# Designing a nanobody against a cold-shock protein

The target is a cold-shock protein from Actinomycetota.

Target sequence: MPQGTIKSFDHGTRSGSLVLDDMTEFAYDTATFQASALAELRIGQRVRFDLEGSGDDRRVTNLQLVSL

Starting nanobody, numbered sequentially along its chain: QVQLVESGGGLVQAGGSLRLSCAASGRTSIIDTMGWFRQAPGKEREIVGAILWTLGLTYYADSVRGRVTISRDYAQNTVYLQMNSLKPEDTAVYYCAATEPKVPRSSRRESDYDYWGQGTQVTVSS

All structures and binding effects described here are predicted by computer, not measured in a laboratory.

## CDR2 and the neighbouring loops

In the starting binder, L57 of CDR2 rests on target T5, while S106 of CDR3 grazes target M23 and T24. How does binding shift, if at all, with L57→Q and S106→N?

Prediction: It shifts upward, and this mutant becomes the working design. Q57 hydrogen-bonds to the backbone of target L20 and lies against M23, while N106 makes only glancing contact. Binder L55 gains target T5, and binder Y59 loses target D22. The new hydrogen bond is a plausible cause, though neither substitution is tested alone.

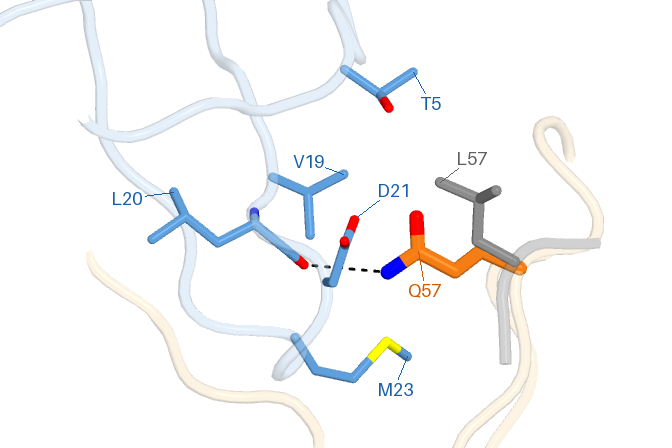
L57→Q, with the old side chain gray, the new one orange, and target T5, V19, L20, D21 and M23 blue. In every panel, a dashed line is a polar contact in that particular model; the text goes by what most predictions agree on, which may be fewer bonds.

Binder L55 sits against target T5, K7 and I43. Does L55→I represent an improvement?

Prediction: No, binding is about the same, so leucine stays. Isoleucine keeps target T5 and I43 but loses K7, suggesting that a similar hydrophobic side chain does most of the same job.

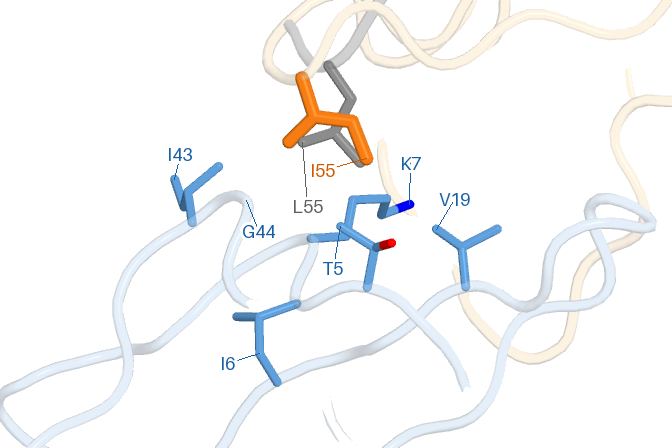
L55→I beside target T5, K7 and I43.

In CDR1, binder T33 only brushes target E25. Does T33→A make a weaker binder?

Prediction: No, a stronger one, and A33 joins the working design. Alanine has no lasting target contact, but binder N106 gains a hydrogen bond to target T24. The benefit may be indirect, through how the loops settle.

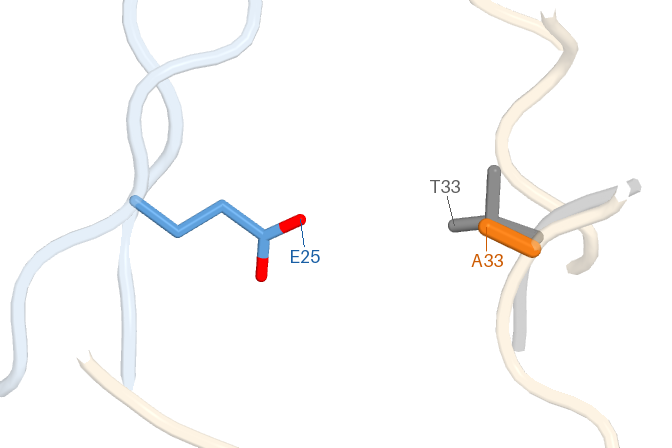
T33→A near target E25.

Back in CDR2, binder T54 just reaches target I43. Is the T54→Q mutant a better binder than the working design?

Prediction: No, they are on par, and T54 remains. Glutamine also merely skims target I43, apparently finding no partner for its amide.

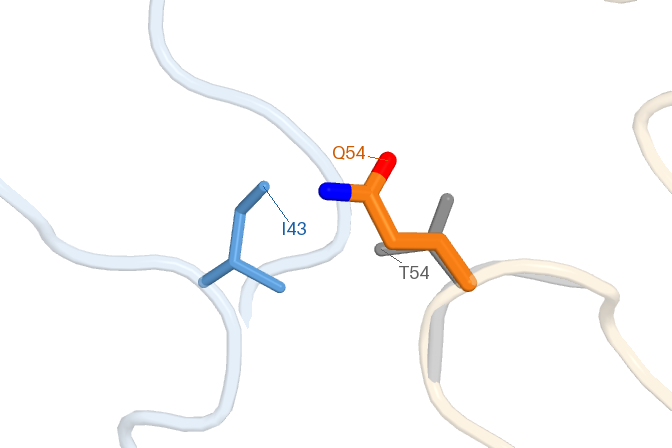
T54→Q near target I43.

Binder Q57 contacts target M23 and the L20 backbone, while V103 in CDR3 covers target E25, F26 and A27. Is complex formation favoured or disfavoured by Q57→L with V103→P?

Prediction: Strongly disfavoured, and neither is kept. L57 still meets target M23, but its side chain cannot hydrogen-bond, and P103 has no stable contact. Losses in either loop, or both, could explain the drop.

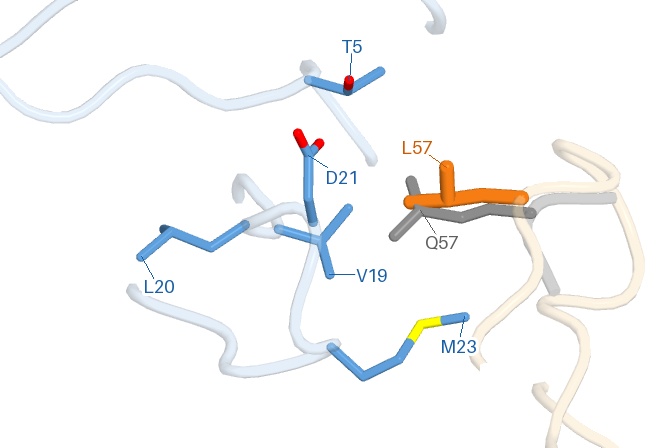
Q57→L among target T5, V19, L20, D21 and M23.

Binder D32 in CDR1 forms a salt bridge with target K7, though it lies near the like-charged target E25. Binder L55 leans on target T5, K7 and I43. Would passing over D32→G with L55→D mean missing a better binder?

Prediction: No, binding declines sharply, and the pair is dropped. The mutant cannot be placed reliably on the target, so its contacts are unknown. Removing a salt bridge and putting a charge beside a hydrophobic residue could both be costly.

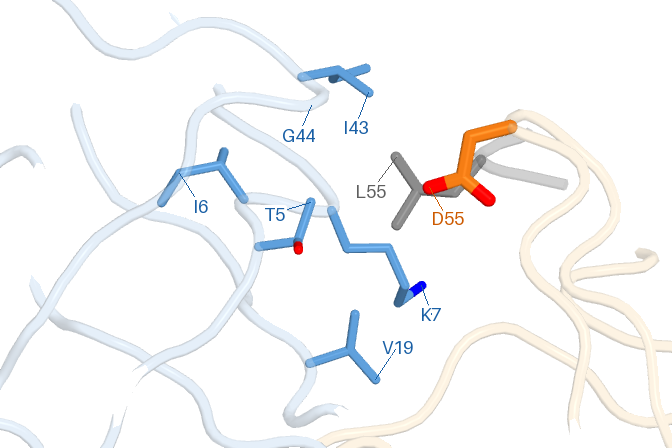
L55→D, overlaid on the earlier design's pose, near target T5, K7 and I43.

## CDR3 along the target strand from M23 to A27

Binder K102 lightly touches target E25. Which way, if any, does binding move with K102→P?

Prediction: Downward, so the working design stands. Proline makes no steady target contact. Losing so faint a touch explains little; the rigid ring may instead constrain the loop unfavourably.

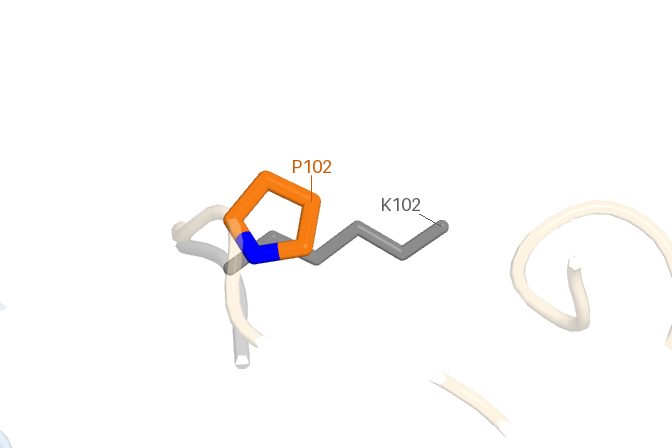
K102→P, with no target residue close enough to draw.

Binder P104 grazes target E25 and D56. Is P104→W an improvement?

Prediction: No, a regression, and proline stays. Tryptophan settles against target F26, but binder V103 loses target F26 and A27. The bulky ring seems to gain its contact at its neighbour's expense.

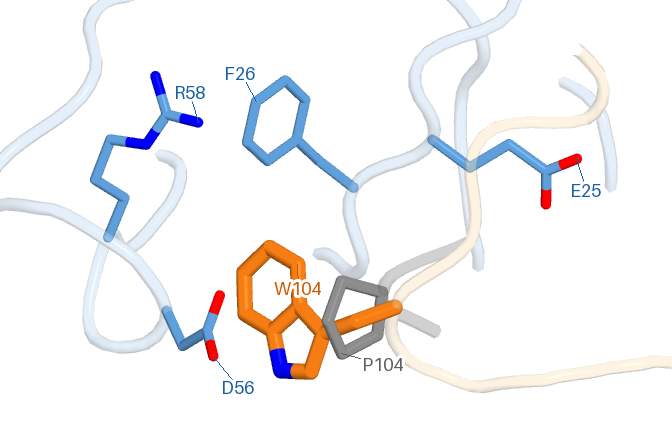
P104→W with target E25, F26, D56 and R58.

## Where CDR2 and CDR3 meet the target

Binder L52 in CDR2 rests on target V19 and M23, and binder S107 also meets M23. Binder R105 holds target E25 through packing, a salt bridge and a backbone hydrogen bond, while lying near the positive target K7. Do L52→F, R105→V and S107→G together weaken binding?

Prediction: Yes, greatly, and none is kept. F52 adds target K7, G107 bonds to the target M23 backbone, and binder R108 gains a salt bridge to target D22. However, V105 lacks the bridge to target E25, and binder L55, Q57 and N106 lose contacts with target I43, M23 and T24, respectively. These scattered losses probably outweigh the gains.

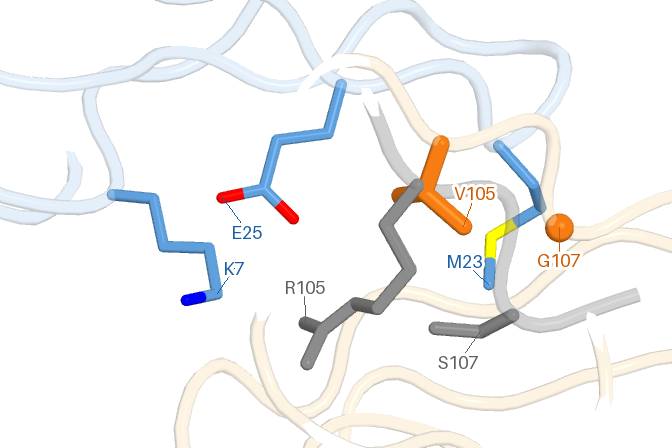
R105→V and S107→G beside target K7, M23 and E25.

Recall that binder L55 contacts target T5, K7 and I43, binder V103 spans target E25 to A27, and binder R105 pairs with target E25. Does a mutant with L55→I, V103→A and R105→Y outdo the working design?

Prediction: No, it is a poorer binder and is set aside. Y105 hydrogen-bonds to target K7 and E25 and keeps the backbone bond, but forms no salt bridge. I55 and A103 make only faint contacts, and binder S107 loses its packing against target M23. Since L55→I alone changes little, suspicion falls on the CDR3 substitutions or the combination.

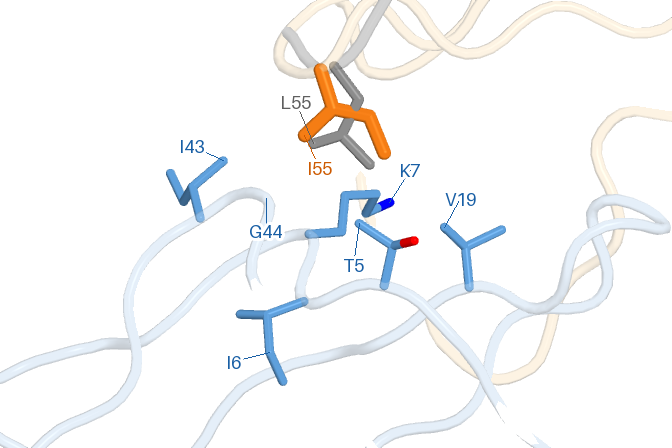
L55→I among target T5, I6, K7, V19, I43 and G44.

Binder S107 lies against target M23. Does S107→I favour or disfavour the complex?

Prediction: It disfavours it, so the substitution is rejected. Isoleucine meets the same methionine, and the contacts do not explain the decline.

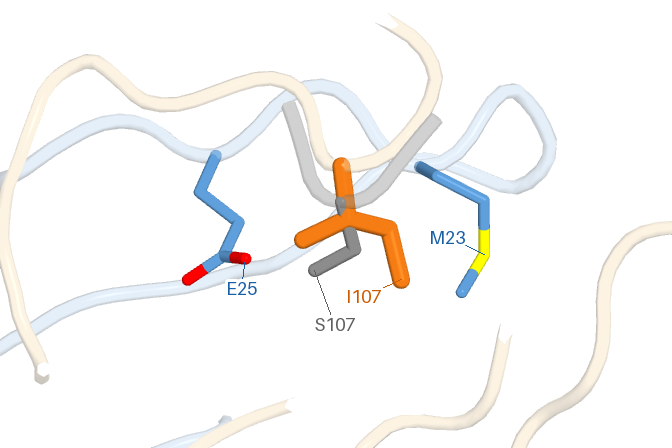
S107→I beside target M23 and E25.

Binder T54 skims target I43, while binder Q57 engages target L20 and M23. Would skipping T54→L with Q57→L cost us a better binder?

Prediction: No, binding declines, and both are left out. L54 presses on target I43, while L57 trades its contacts for target T5. Both mutants that restore L57 lose the bond to target L20 and fare worse, which suggests that glutamine matters without proving it.

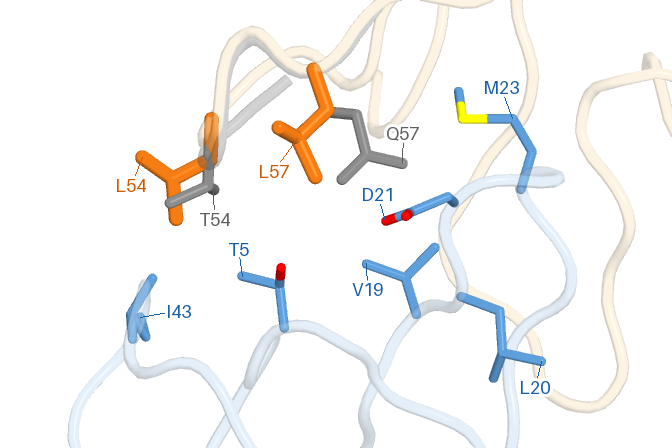
Q57→L and T54→L with target T5, L20, M23 and I43.

Binder V103 covers target E25, F26 and A27, binder S107 meets target M23, and binder D112 has no regular target contact. How does binding shift, if at all, with V103→P, S107→F and D112→S?

Prediction: Upward, and all three enter the working design. F107 spreads across target K7, V19, M23 and E25 and forms a backbone hydrogen bond with M23. P103 rests on target S17 and E25, while S112 stays unengaged. Binder R105 loses its packing on target E25, and binder N106 its bond to target T24.

The aromatic ring may cover a surface that isoleucine cannot, including the nonpolar stems of the charged residues, but its effect is not isolated. Notice that P103 also appears in a much poorer mutant, so its value may depend on its company.

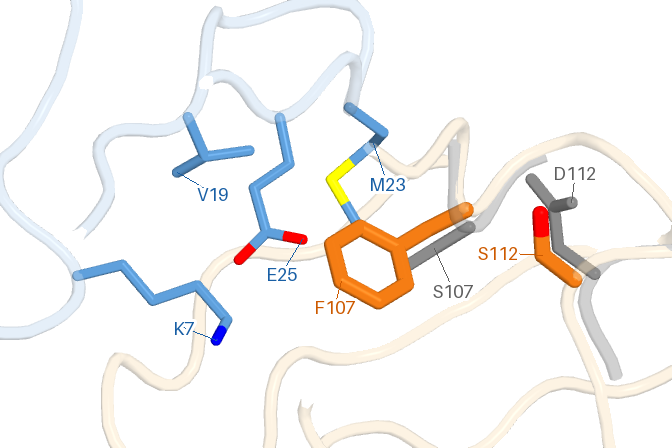
S107→F and D112→S with target K7, V19, M23 and E25.

Binder L55 still nestles against target T5, K7 and I43. Does L55→Y improve binding?

Prediction: No, it is a step back, and leucine is retained. Tyrosine touches the same residues, so the contacts offer no clear reason. With isoleucine tolerated earlier, the site may prefer a compact aliphatic side chain.

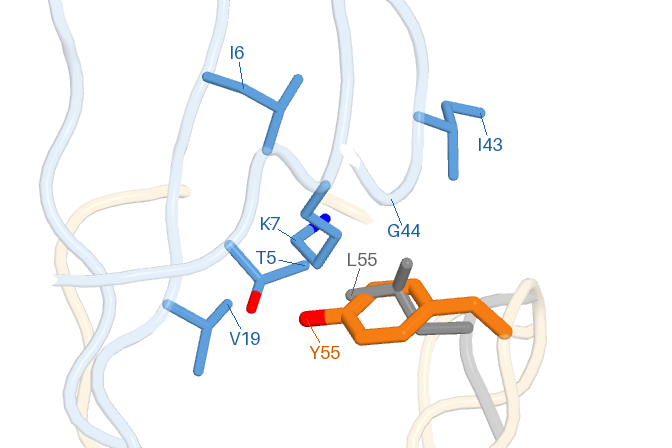
L55→Y beside target T5, K7 and I43.

## CDR3 and its flanks

Binder P103 sits on target S17 and E25, binder P104 brushes target E25 and F26, and binder R108 hydrogen-bonds to the target D22 backbone. Do P103→V, P104→D and R108→Y make a weaker binder?

Prediction: Yes, a far weaker one, and none carries forward. No dependable bound arrangement emerges. Removing both prolines may loosen the loop, while adding aspartate and removing arginine may suit this acidic stretch of the target poorly.

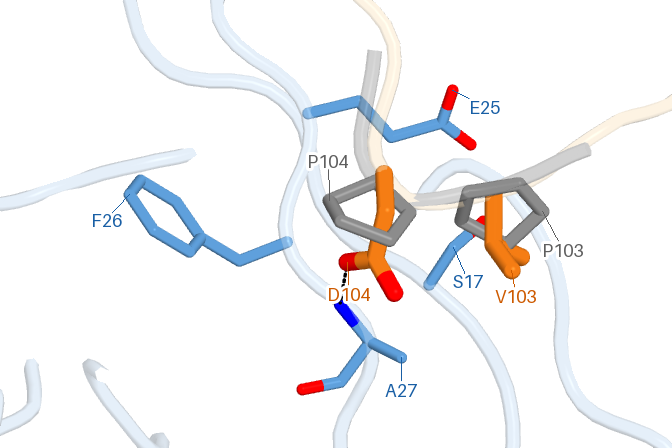
P103→V and P104→D with target S17, E25, F26 and A27.

Binder K102 only grazes target E25, and binder R109 has no persistent target contact. Is the mutant with K102→G and R109→D better than the working design?

Prediction: Yes, it is the better binder, and both are adopted. Neither new residue steadily contacts the target, but binder P104 now lies across target E25, F26 and A27, while binder F107 loses target V19. Glycine might let the loop adjust where proline at 102 does not, although the charge changes could also contribute.

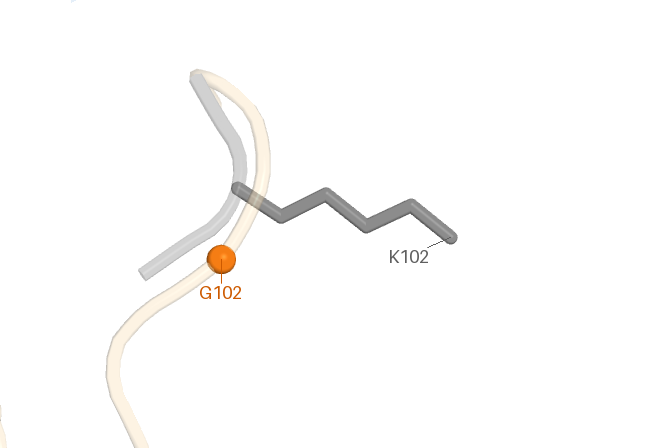
K102→G, with no target residue near enough to show.

## The whole interface

The best design carries T33→A, L57→Q, K102→G, V103→P, S106→N, S107→F, R109→D and D112→S. It is predicted to bind far better than the starting nanobody, with moderate confidence in the modelled interface.

Final sequence: QVQLVESGGGLVQAGGSLRLSCAASGRTSIIDAMGWFRQAPGKEREIVGAILWTLGQTYYADSVRGRVTISRDYAQNTVYLQMNSLKPEDTAVYYCAATEPGPPRNFRDESSYDYWGQGTQVTVSS

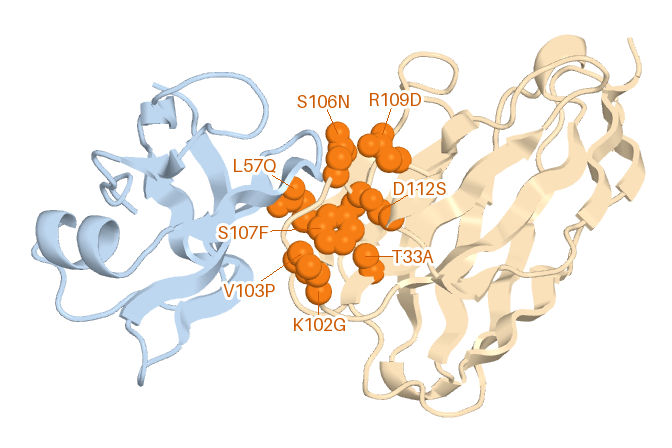
The final complex, with the target pale blue, the binder pale orange and the side chains that differ from the start as orange spheres.

What does this target want from a binder? The predictions favour hydrophobic cover supported by specific polar contacts. In CDR2, that means aliphatic L52 over target V19 and M23, aliphatic L55 against target T5, K7 and I43, and aromatic Y59 on target M23. Binder Q57 supplies an amide for the target L20 backbone.

In CDR3, they favour aromatic F107 across target K7, M23 and E25, compact P104 over target E25 to A27, and backbone hydrogen bonds from R105 and F107 to target E25 and M23. Salt bridges join binder D32 to target K7 and binder R108 to target D22, though neither is tested alone.

The predictions argue against tyrosine at binder position 55, proline at 102, tryptophan at 104 and isoleucine at 107. Combinations that remove binder D32, Q57, R105 or R108 also fare poorly, so these polar residues look worth preserving when adding new packing.